Side-chain swaps in a minibinder against ribonuclease P protein

A phenylalanine sits on a helix of the target, forming an oily patch with a leucine and a pair of alanines in a site otherwise rich in arginine and lysine. The target is the protein component of ribonuclease P from Alphaproteobacteria, and the binder is an 89-residue minibinder.

Target sequence: MLEVGKLKRRSEFLRVAATHNKWVTPGLILQAMRRQPESSSNSEELCRSGAIRIGFTVTKKVGNAVIRNRVKRRLRAAATEILSEYGKAEHDYVLIGRKTTLFRPYDDLKNDLKIALQRVKTDRKKASGPKRPQS

Starting binder sequence: QTAADYFVELGDDDDAYDAADMMVEFIERRYGLRYSARNRARARQVFLEAYFAVVYDVDGDPDDDPPFDEAEARRAAREGERFALSLPQ

The predicted pose of the binder on its target:
């Protein structure tokens, strides 16, 4: 079972966002970045973990602090159940909460995350998401 | 419409990267500019950082997370605009 860590610094969130590697679902948006071992910094930390790291964001315009904490709590619960099995080692993920995150049935939210993890792969050369024409 | 107005309007967008890219587009149109790919990316980065600083609630900051402060957002947008306008064309 993979260990799941947390993104702790705003700069880590920014790096994931800058990849432009995302998948949009009705209940959440997943961003992903594969950590590079030769990247700057300290490759020892990257080698040491193989761990998955996750961060959570939501726009302040979704609502007040109570509402935003509920959104993050729902996302955190889904990630706790899903990431150790469906997440990939050496990846940083960010879950972006939406207003719809509040109202989407929890089982659907978990399914959204499973799908997003499968679609947001380490090598996304084709498009920023599946083309609707396939379906 | 000013850059600050547009920045706040786009703050409803779920994806800060797309919003930042639209801000750079706005600057190009408003001032008749054409950025190189490199300078466009630099300008986009500044707006992306502004969105994360003032619009997004980033988990791991459990303290008194303040509500959206429009005046702060407008200041960040103006600073981003100033930076974008300083870039060579």
């Amino acid at each position: 079972m993979l260990e799941v860590g947390k993104l702790k610094r705003r700069s880590e969130f920014l790096r994931v966002a800058a990849t432009h590697n995302k998948w949009v679902t009705p209940g959440l948006i997943l961003q992903a970045m594969r950590r590079q071992p030769e990247s700057s910094s300290n490759s020892e930390e990257l080698c040491r973990s193989g761990a998955i790291r996750i961060g959570f964001t939501v726009t302040k315009k979704v609502g007040n602090a109570v509402i935003r904490n509920r959104v993050k709590r729902r996302l955190r619960a889904a990630a706790t159940e899903i990431l150790s099995e469906y997440g990939k080692a050496e990846h940083d993920y960010v879950l972006i909460g939406r207003k719809t995150t509040l109202f989407r049935p929890y089982d659907d939210l978990k399914n959204d995350l499973k799908i997003a993890l499968q679609r947001v792969k380490t090598d996304r050369k084709k498009a920023s998401g599946p083309k609707r024409p396939q379906s | 419409q000013t850059a600050a107005d547009y920045f706040v309007e786009l703050g409803d967008d779920d994806d800060a990267y797309d919003a930042a890219d639209m801000m750079v587009e706005f600057i190009e149109r408003r001032y008749g500019l054409r950025y190189s790919a490199r300078n466009r990316a630099r300008a986009r980065q500044v707006f992306l950082e502004a969105y994360f600083a003032v619009v997004y609630d980033v988990d791991g900051d459990p303290d008194d997370d303040p509500p959206f402060d429009e005046a702060e957002a407008r200041r960040a947008a103006r600073e981003g605009e100033r930076f974008a306008l300083s870039l060579p064309q």

All structures and binding changes described here are computed predictions, not measurements.

In the starting model, the binder's third helix lies against that patch, made of target F13, L14, A17 and A18. A short binder strand pairs with the target strand running from F56 to T59, and acidic binder residues meet the positive charges around it. Each round makes one or more swaps in the running best, which at first is the starting design. Swaps always name binder positions.

Round 1 makes E49F, and predicted binding deteriorates versus the running best. The glutamate, on the binder's third helix, rests against target L14. Phenylalanine might seem a natural partner for leucine, but the variant cannot be placed reliably on the target, so no contacts explain the loss. The binder keeps E49.

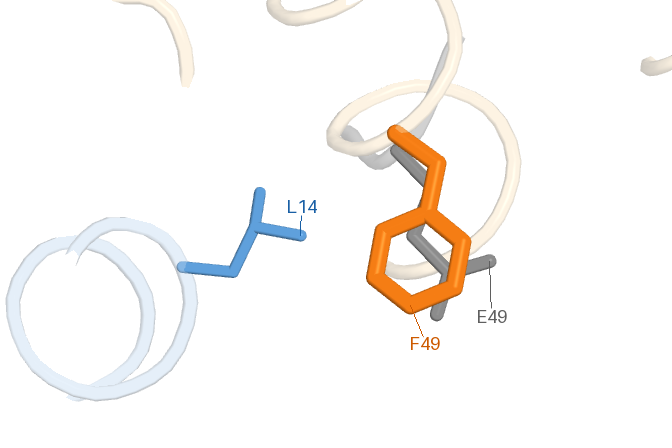
E49F is shown beside target L14, with the old side chain in gray, the new one in orange and the target in blue. Here and below, any dashes link polar atoms that lie close in one sampled model; some don't hold up in repeat predictions, and the text doesn't count them.

In round 2, the modelled interface after D57N is plausibly less stable. D57, on the binder strand, pairs its backbone with target V58 and forms salt bridges with target R68 and K72. Asparagine has nearly the same shape but no charge, which suggests that the salt bridges matter. With no dependable structure for the variant, that remains an inference. The aspartate stays.

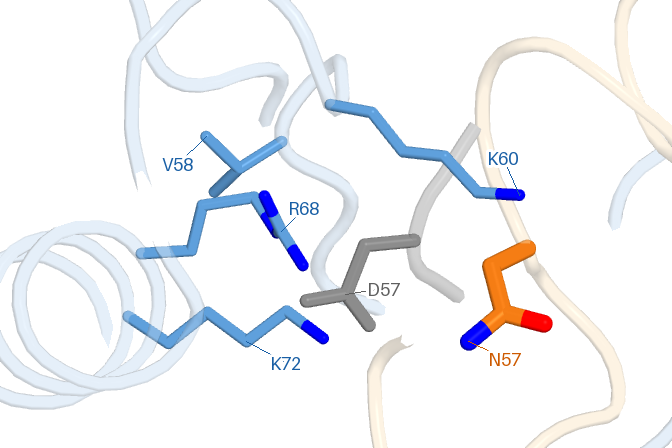
D57N is shown with target V58, K60, R68 and K72.

The L48W variant of round 3 is predicted to bind less strongly. L48 projects from the binder's third helix onto target L14 and A18. Tryptophan is also hydrophobic, but its broad, rigid rings may not fit where leucine does. Its own contacts are unknown because the modelled complex is uncertain, and the swap is dropped.

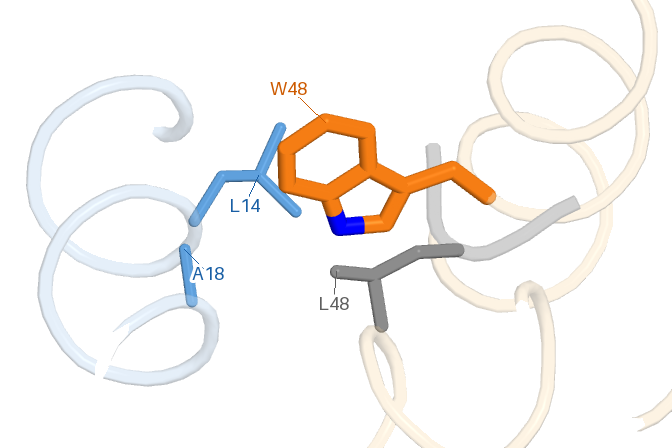
L48W appears beside target L14 and A18.

In round 4, Y56M pushes predicted binding sharply upward. The tyrosine, on the binder strand, only grazes target R10, I96 and the stretch from T57 to K60. Methionine settles against target T57, V58 and T59, and neighboring binder D57 gains a backbone hydrogen bond with target T57. A flexible, unbranched side chain can probably follow the surface of this strand more closely than a stiff ring can. Y56M enters the running best.

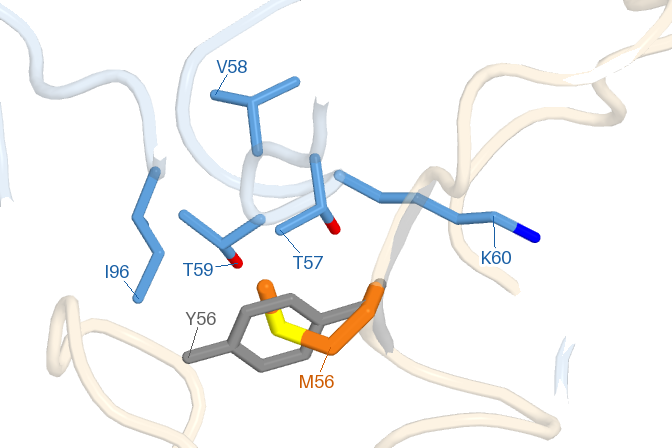
Y56M is shown with target T57, V58, T59, K60 and I96.

Round 5 tries M56H, and the variant is expected to associate far less readily than the running best. It gives up the methionine lying along target T57, V58 and T59, and no trustworthy placement emerges for the histidine version. Both tyrosine and histidine carry a rigid ring with polar atoms, so the position seems to prefer something pliable and nonpolar. Methionine is retained.

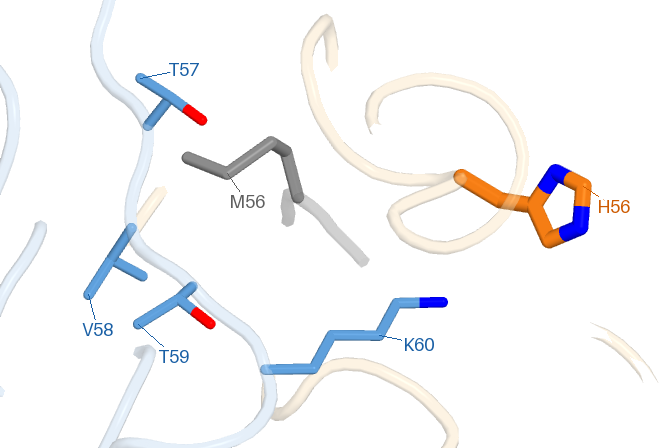
M56H is laid onto the earlier design's pose, beside target T57, V58, T59 and K60.

Round 6 makes G11L, and predicted binding deteriorates steeply. The glycine, in the binder's first helix, has a backbone hydrogen bond with target T59. Leucine loses it and only brushes target K61. Binder V55 gains contact with target T59, but binder M56 comes away from target V58. The added bulk may disturb how the neighboring strand sits, and the glycine stays.

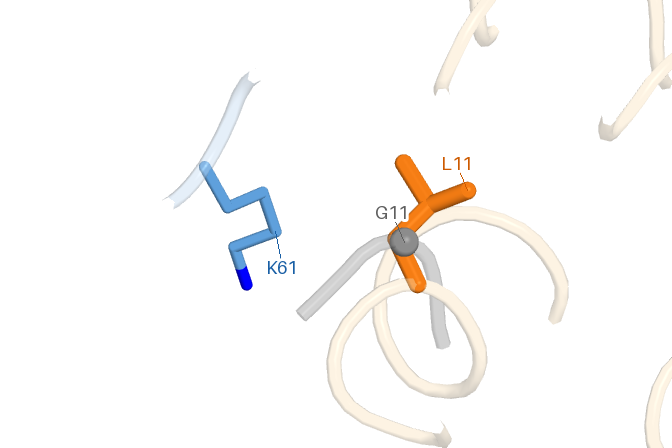
G11L is shown next to target K61.

After P66G in round 7, the modelled interface is plausibly more stable. The proline, in the loop following the binder strand, makes backbone hydrogen bonds with target K60 and R68, and glycine keeps only the latter. Nearby, binder D61 gains a salt bridge with target R10 and binder D64 a backbone hydrogen bond with target R68, though binder D57 loses its bond to target T57. Freed from proline's ring, the acidic loop may adapt better to these arginines. The swap is carried forward.

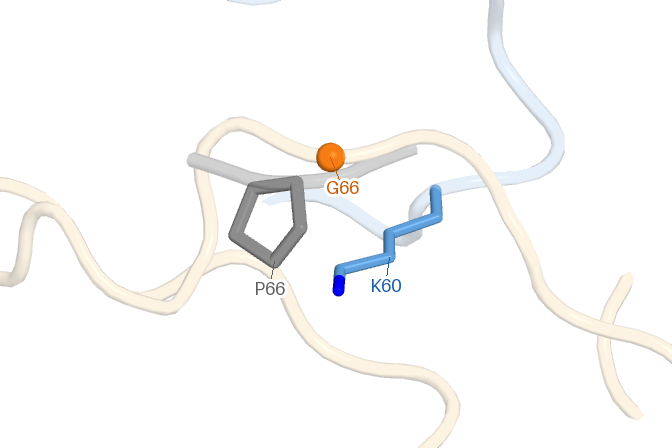
P66G appears beside target K60.

Round 8 applies L48W to the updated design, and the variant is predicted to bind much less strongly. Where leucine touches target L14 and A18, tryptophan shifts onto target F13, L14 and A17. Meanwhile binder F52 loses contact with target A17, and binder V58 with target R10. The large side chain appears to find room at its neighbors' expense, so leucine remains.

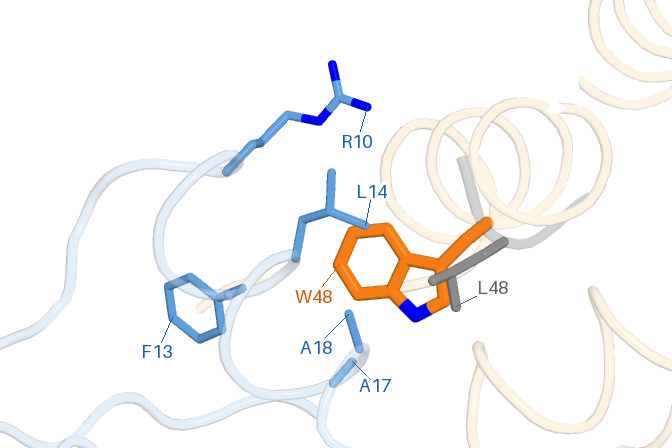
L48W is shown among target R10, F13, L14, A17 and A18.

In round 9, D64S pushes predicted binding upward. This loop aspartate has a salt bridge with target R10 and a backbone hydrogen bond with target R68, while serine only skims target K60 and R68. Binder G66 gains a backbone hydrogen bond with target K60, and binder L48 reaches target A17. Target R10, however, loses its hydrogen bond with binder F52 and its contact with binder V58. This mixed exchange offers no clear explanation, but it suggests that some salt bridges are dispensable. The serine is kept.

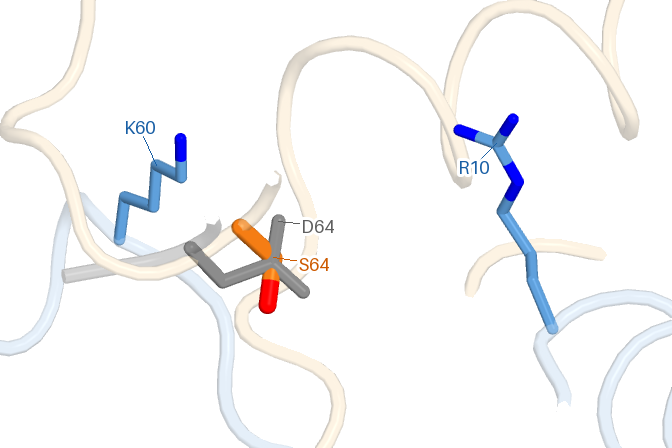
D64S is shown with target R10 and K60.

With D13I in round 10, the binder is expected to associate more readily than the running best. The aspartate, in the loop after the first helix, has only glancing contact with target I29 and K99, and isoleucine is similarly loose against target T59. The benefit may be indirect, since binder V55 now presses against target T59 and binder M56 against target T57. D13I joins the running best.

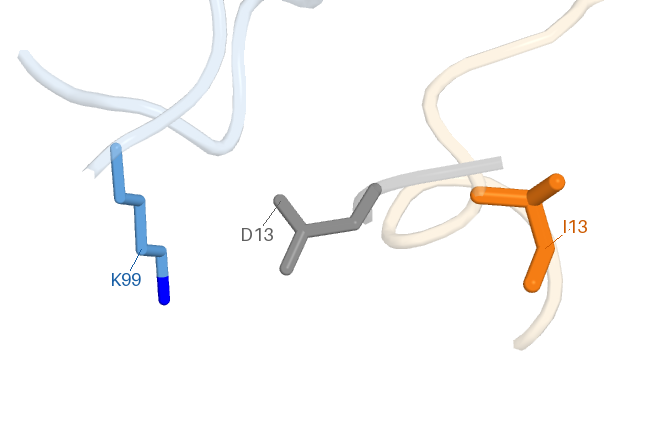
D13I appears near target K99.

Round 11 combines D14P/D21L/F52Y, and predicted binding improves over the running best. In the loop after the first helix, proline trades a salt bridge with target R98 for nonpolar contact with target I29. On the second helix, leucine just reaches target H20, where aspartate had no lasting partner. On the third, tyrosine keeps phenylalanine's contacts with target R10, F13 and L14, but not A17. All three swaps go forward, and none can be credited alone.

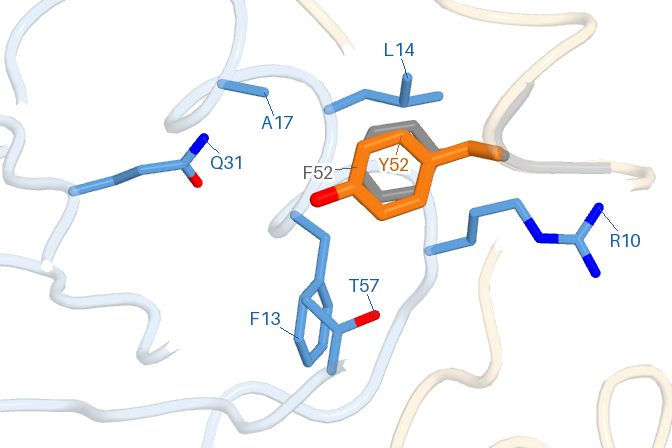
F52Y is shown with target R10, F13, L14, A17, Q31 and T57.

In round 12, the modelled interface after L48W is plausibly far less stable. This time tryptophan touches the same target residues as leucine: L14, A17 and A18. Around it, binder Y17 gains a hydrogen bond with target H20, but binder D15 no longer lies against target K22, nor binder E49 against target L14. Excess bulk is again a likely cause, since touching the same residues need not mean fitting them equally well. The swap is discarded.

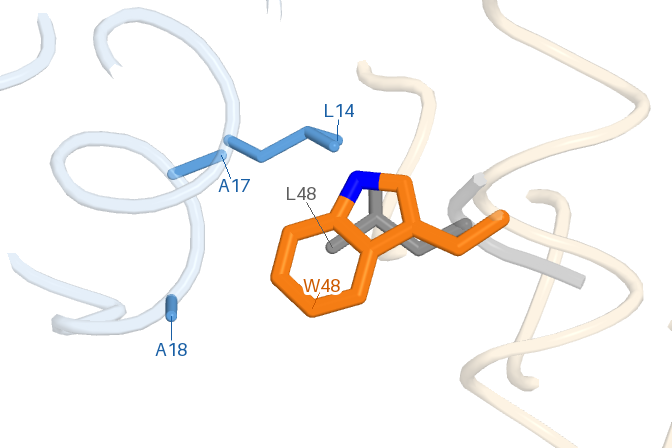
L48W is shown against target L14, A17 and A18.

The D15A/Y17F/L48E variant of round 13 is predicted to bind less strongly. Alanine removes the loop's salt bridge with target K22. Phenylalanine, on the second helix, stays against target H20 but leaves target A18. Glutamate brings a charge to the oily patch, keeping target L14 while losing A17 and A18. Binder Y52 does gain a backbone hydrogen bond with target R10. Any of the swaps could contribute to the decline, and none is kept.

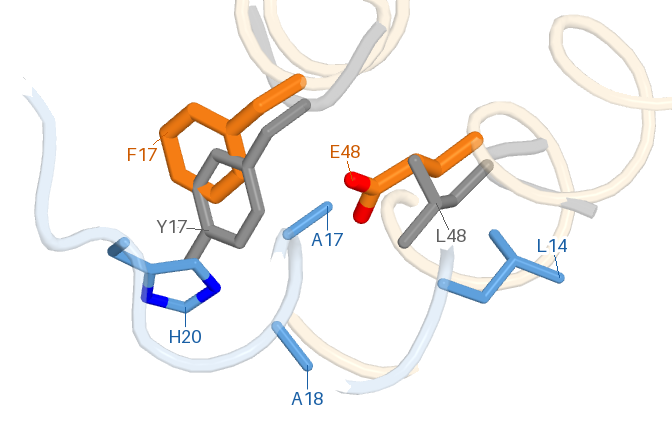
Y17F/L48E is shown with target L14, A17, A18 and H20.

In round 14, P14D/A16P/D65E leaves predicted binding basically where it was. Aspartate recovers the salt bridge with target R98 in place of proline's contact with target I29. The new proline in the second helix hardly reaches target I96, and the loop glutamate preserves a backbone hydrogen bond with target R68. Elsewhere, binder D12 gains a salt bridge with target K61 while binder V55 slips off target T59, among other shifts. The effects may be small or may cancel, and the running best stands.

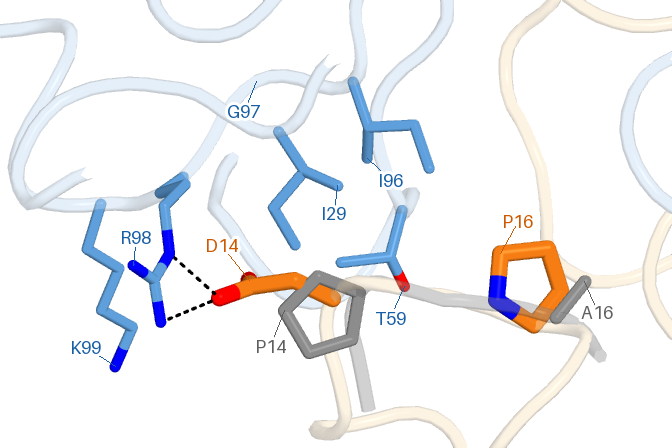
P14D/A16P appears with target I29, T59, I96, G97, R98 and K99.

Round 15 tries G11A, and the variant is expected to associate about as readily as the running best. Glycine now only grazes target T59 and K61, whereas alanine makes a backbone hydrogen bond with the former and leans on the latter. In exchange, binder V8 loses its bond to target K61 and binder V55 its contact with target T59. There seems to be room here for a methyl group, though not for leucine. Glycine is retained.

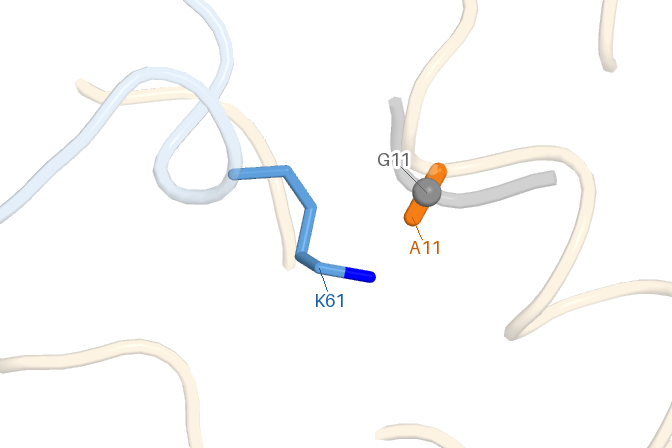
G11A is shown beside target K61.

Round 16 makes L48I, and predicted binding deteriorates versus the running best. Leucine spans target L14, A17 and A18, but isoleucine manages only a light touch on target L14. A new hydrogen bond between binder D15 and target Q31 apparently does not compensate. Isoleucine has the same atoms as leucine but branches closer to the backbone, so shape probably matters here as well as size. Leucine stays.

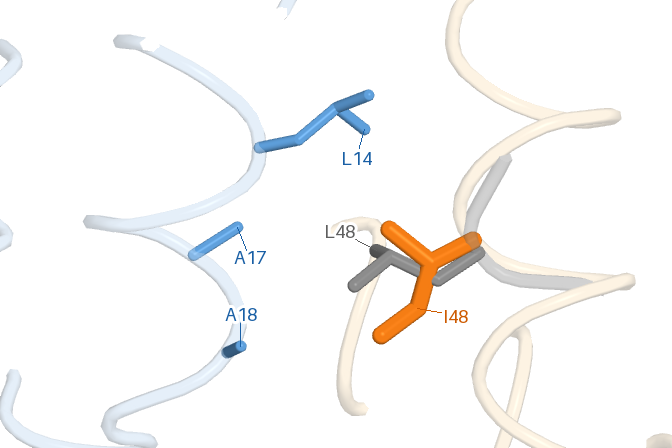
L48I is shown with target L14, A17 and A18.

After V8I in round 17, the modelled interface is plausibly as stable as before. This first-helix residue hydrogen bonds to target K61 through its backbone, which either side chain allows, and that may be why the extra carbon matters little. Binder Y52 picks up contact with target A17 without evident benefit, and the swap is not adopted.

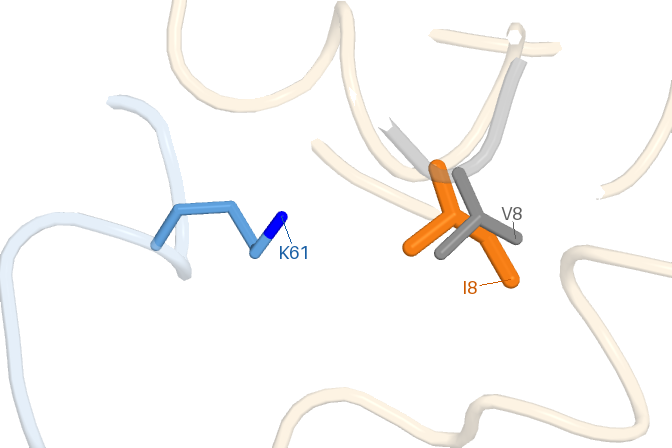
V8I appears next to target K61.

The D63E variant of round 18 is predicted to bind about as strongly as the running best. The loop aspartate scarcely meets target R10, and glutamate finds no steady partner. Farther away, binder G11, D12 and D15 gain contacts with target T59, K61 and I96 respectively, while packing against target K22 and T59 is lost. Keeping the same charge at a peripheral position probably changes little. The aspartate remains.

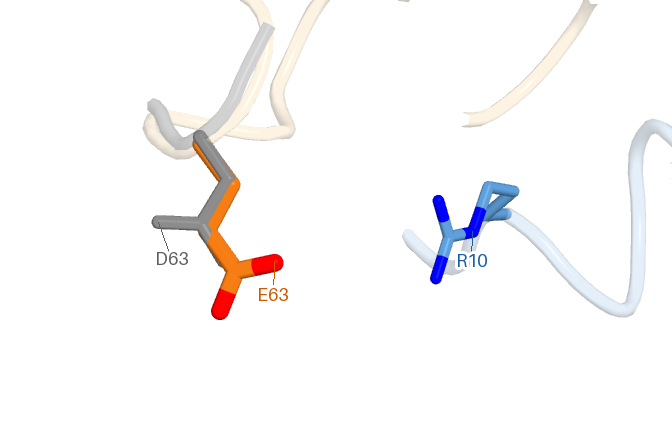
D63E is shown near target R10.

In round 19, E9Q moves predicted binding essentially nowhere. The glutamate, on the first helix, has no persistent target contact, and glutamine merely brushes target K61. As in D57N, an acid becomes an amide, but here there is no salt bridge with the target to lose, which may explain the difference. The running best is unchanged.

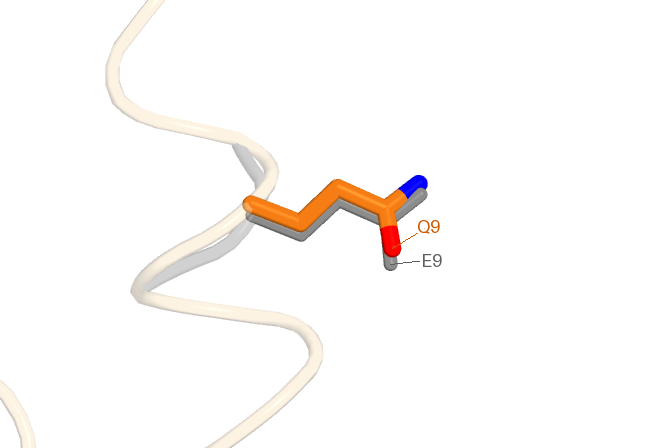
E9Q is shown with no target residue close enough to be drawn.

The overall best is the design from round 11, carrying D13I/D14P/D21L/F52Y/Y56M/D64S/P66G. It is predicted to bind far better than the start, and its interface is modelled with confidence.

Final binder sequence: QTAADYFVELGDIPDAYDAALMMVEFIERRYGLRYSARNRARARQVFLEAYYAVVMDVDGDPDSDGPFDEAEARRAAREGERFALSLPQ

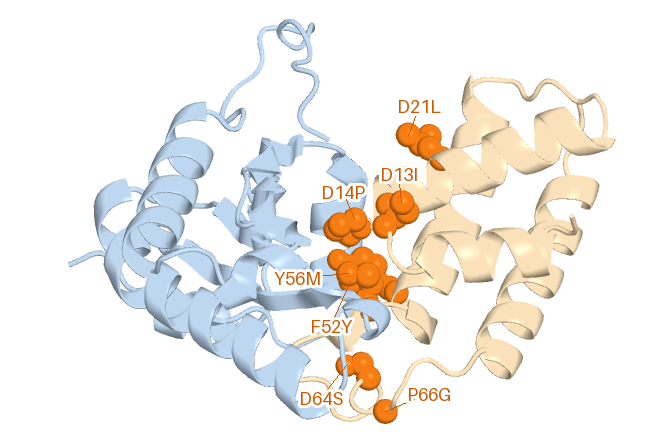
The whole final complex is shown with the target in pale blue, the binder in pale orange and the side chains that differ from the start as orange spheres.

Against this target, the predictions favor a binder whose residues 55 to 59 pair backbone to backbone with the target from F56 to K60. Binder position 56 does best with flexible, nonpolar methionine and much worse with tyrosine or histidine. Binder position 57 favors a charged aspartate facing target R68 and K72. Binder D59 meets target K72 and R76, and binder D15 and D18 meet target K22, although no swap isolates their contributions.

On the oily helical patch, the predictions favor leucine at binder position 48, alongside an aromatic ring at 52 and glutamate in preference to phenylalanine at 49. Elsewhere on the binder, they favor glycine or alanine at 11, isoleucine over aspartate at 13, and small residues in the loop after the strand, with serine at 64 and glycine at 66. They argue against extra bulk at binder positions 11 and 48, branching near the backbone at 48, and neutralizing 57. Even on so positive a surface, an acidic side chain appears to help only where it is well placed.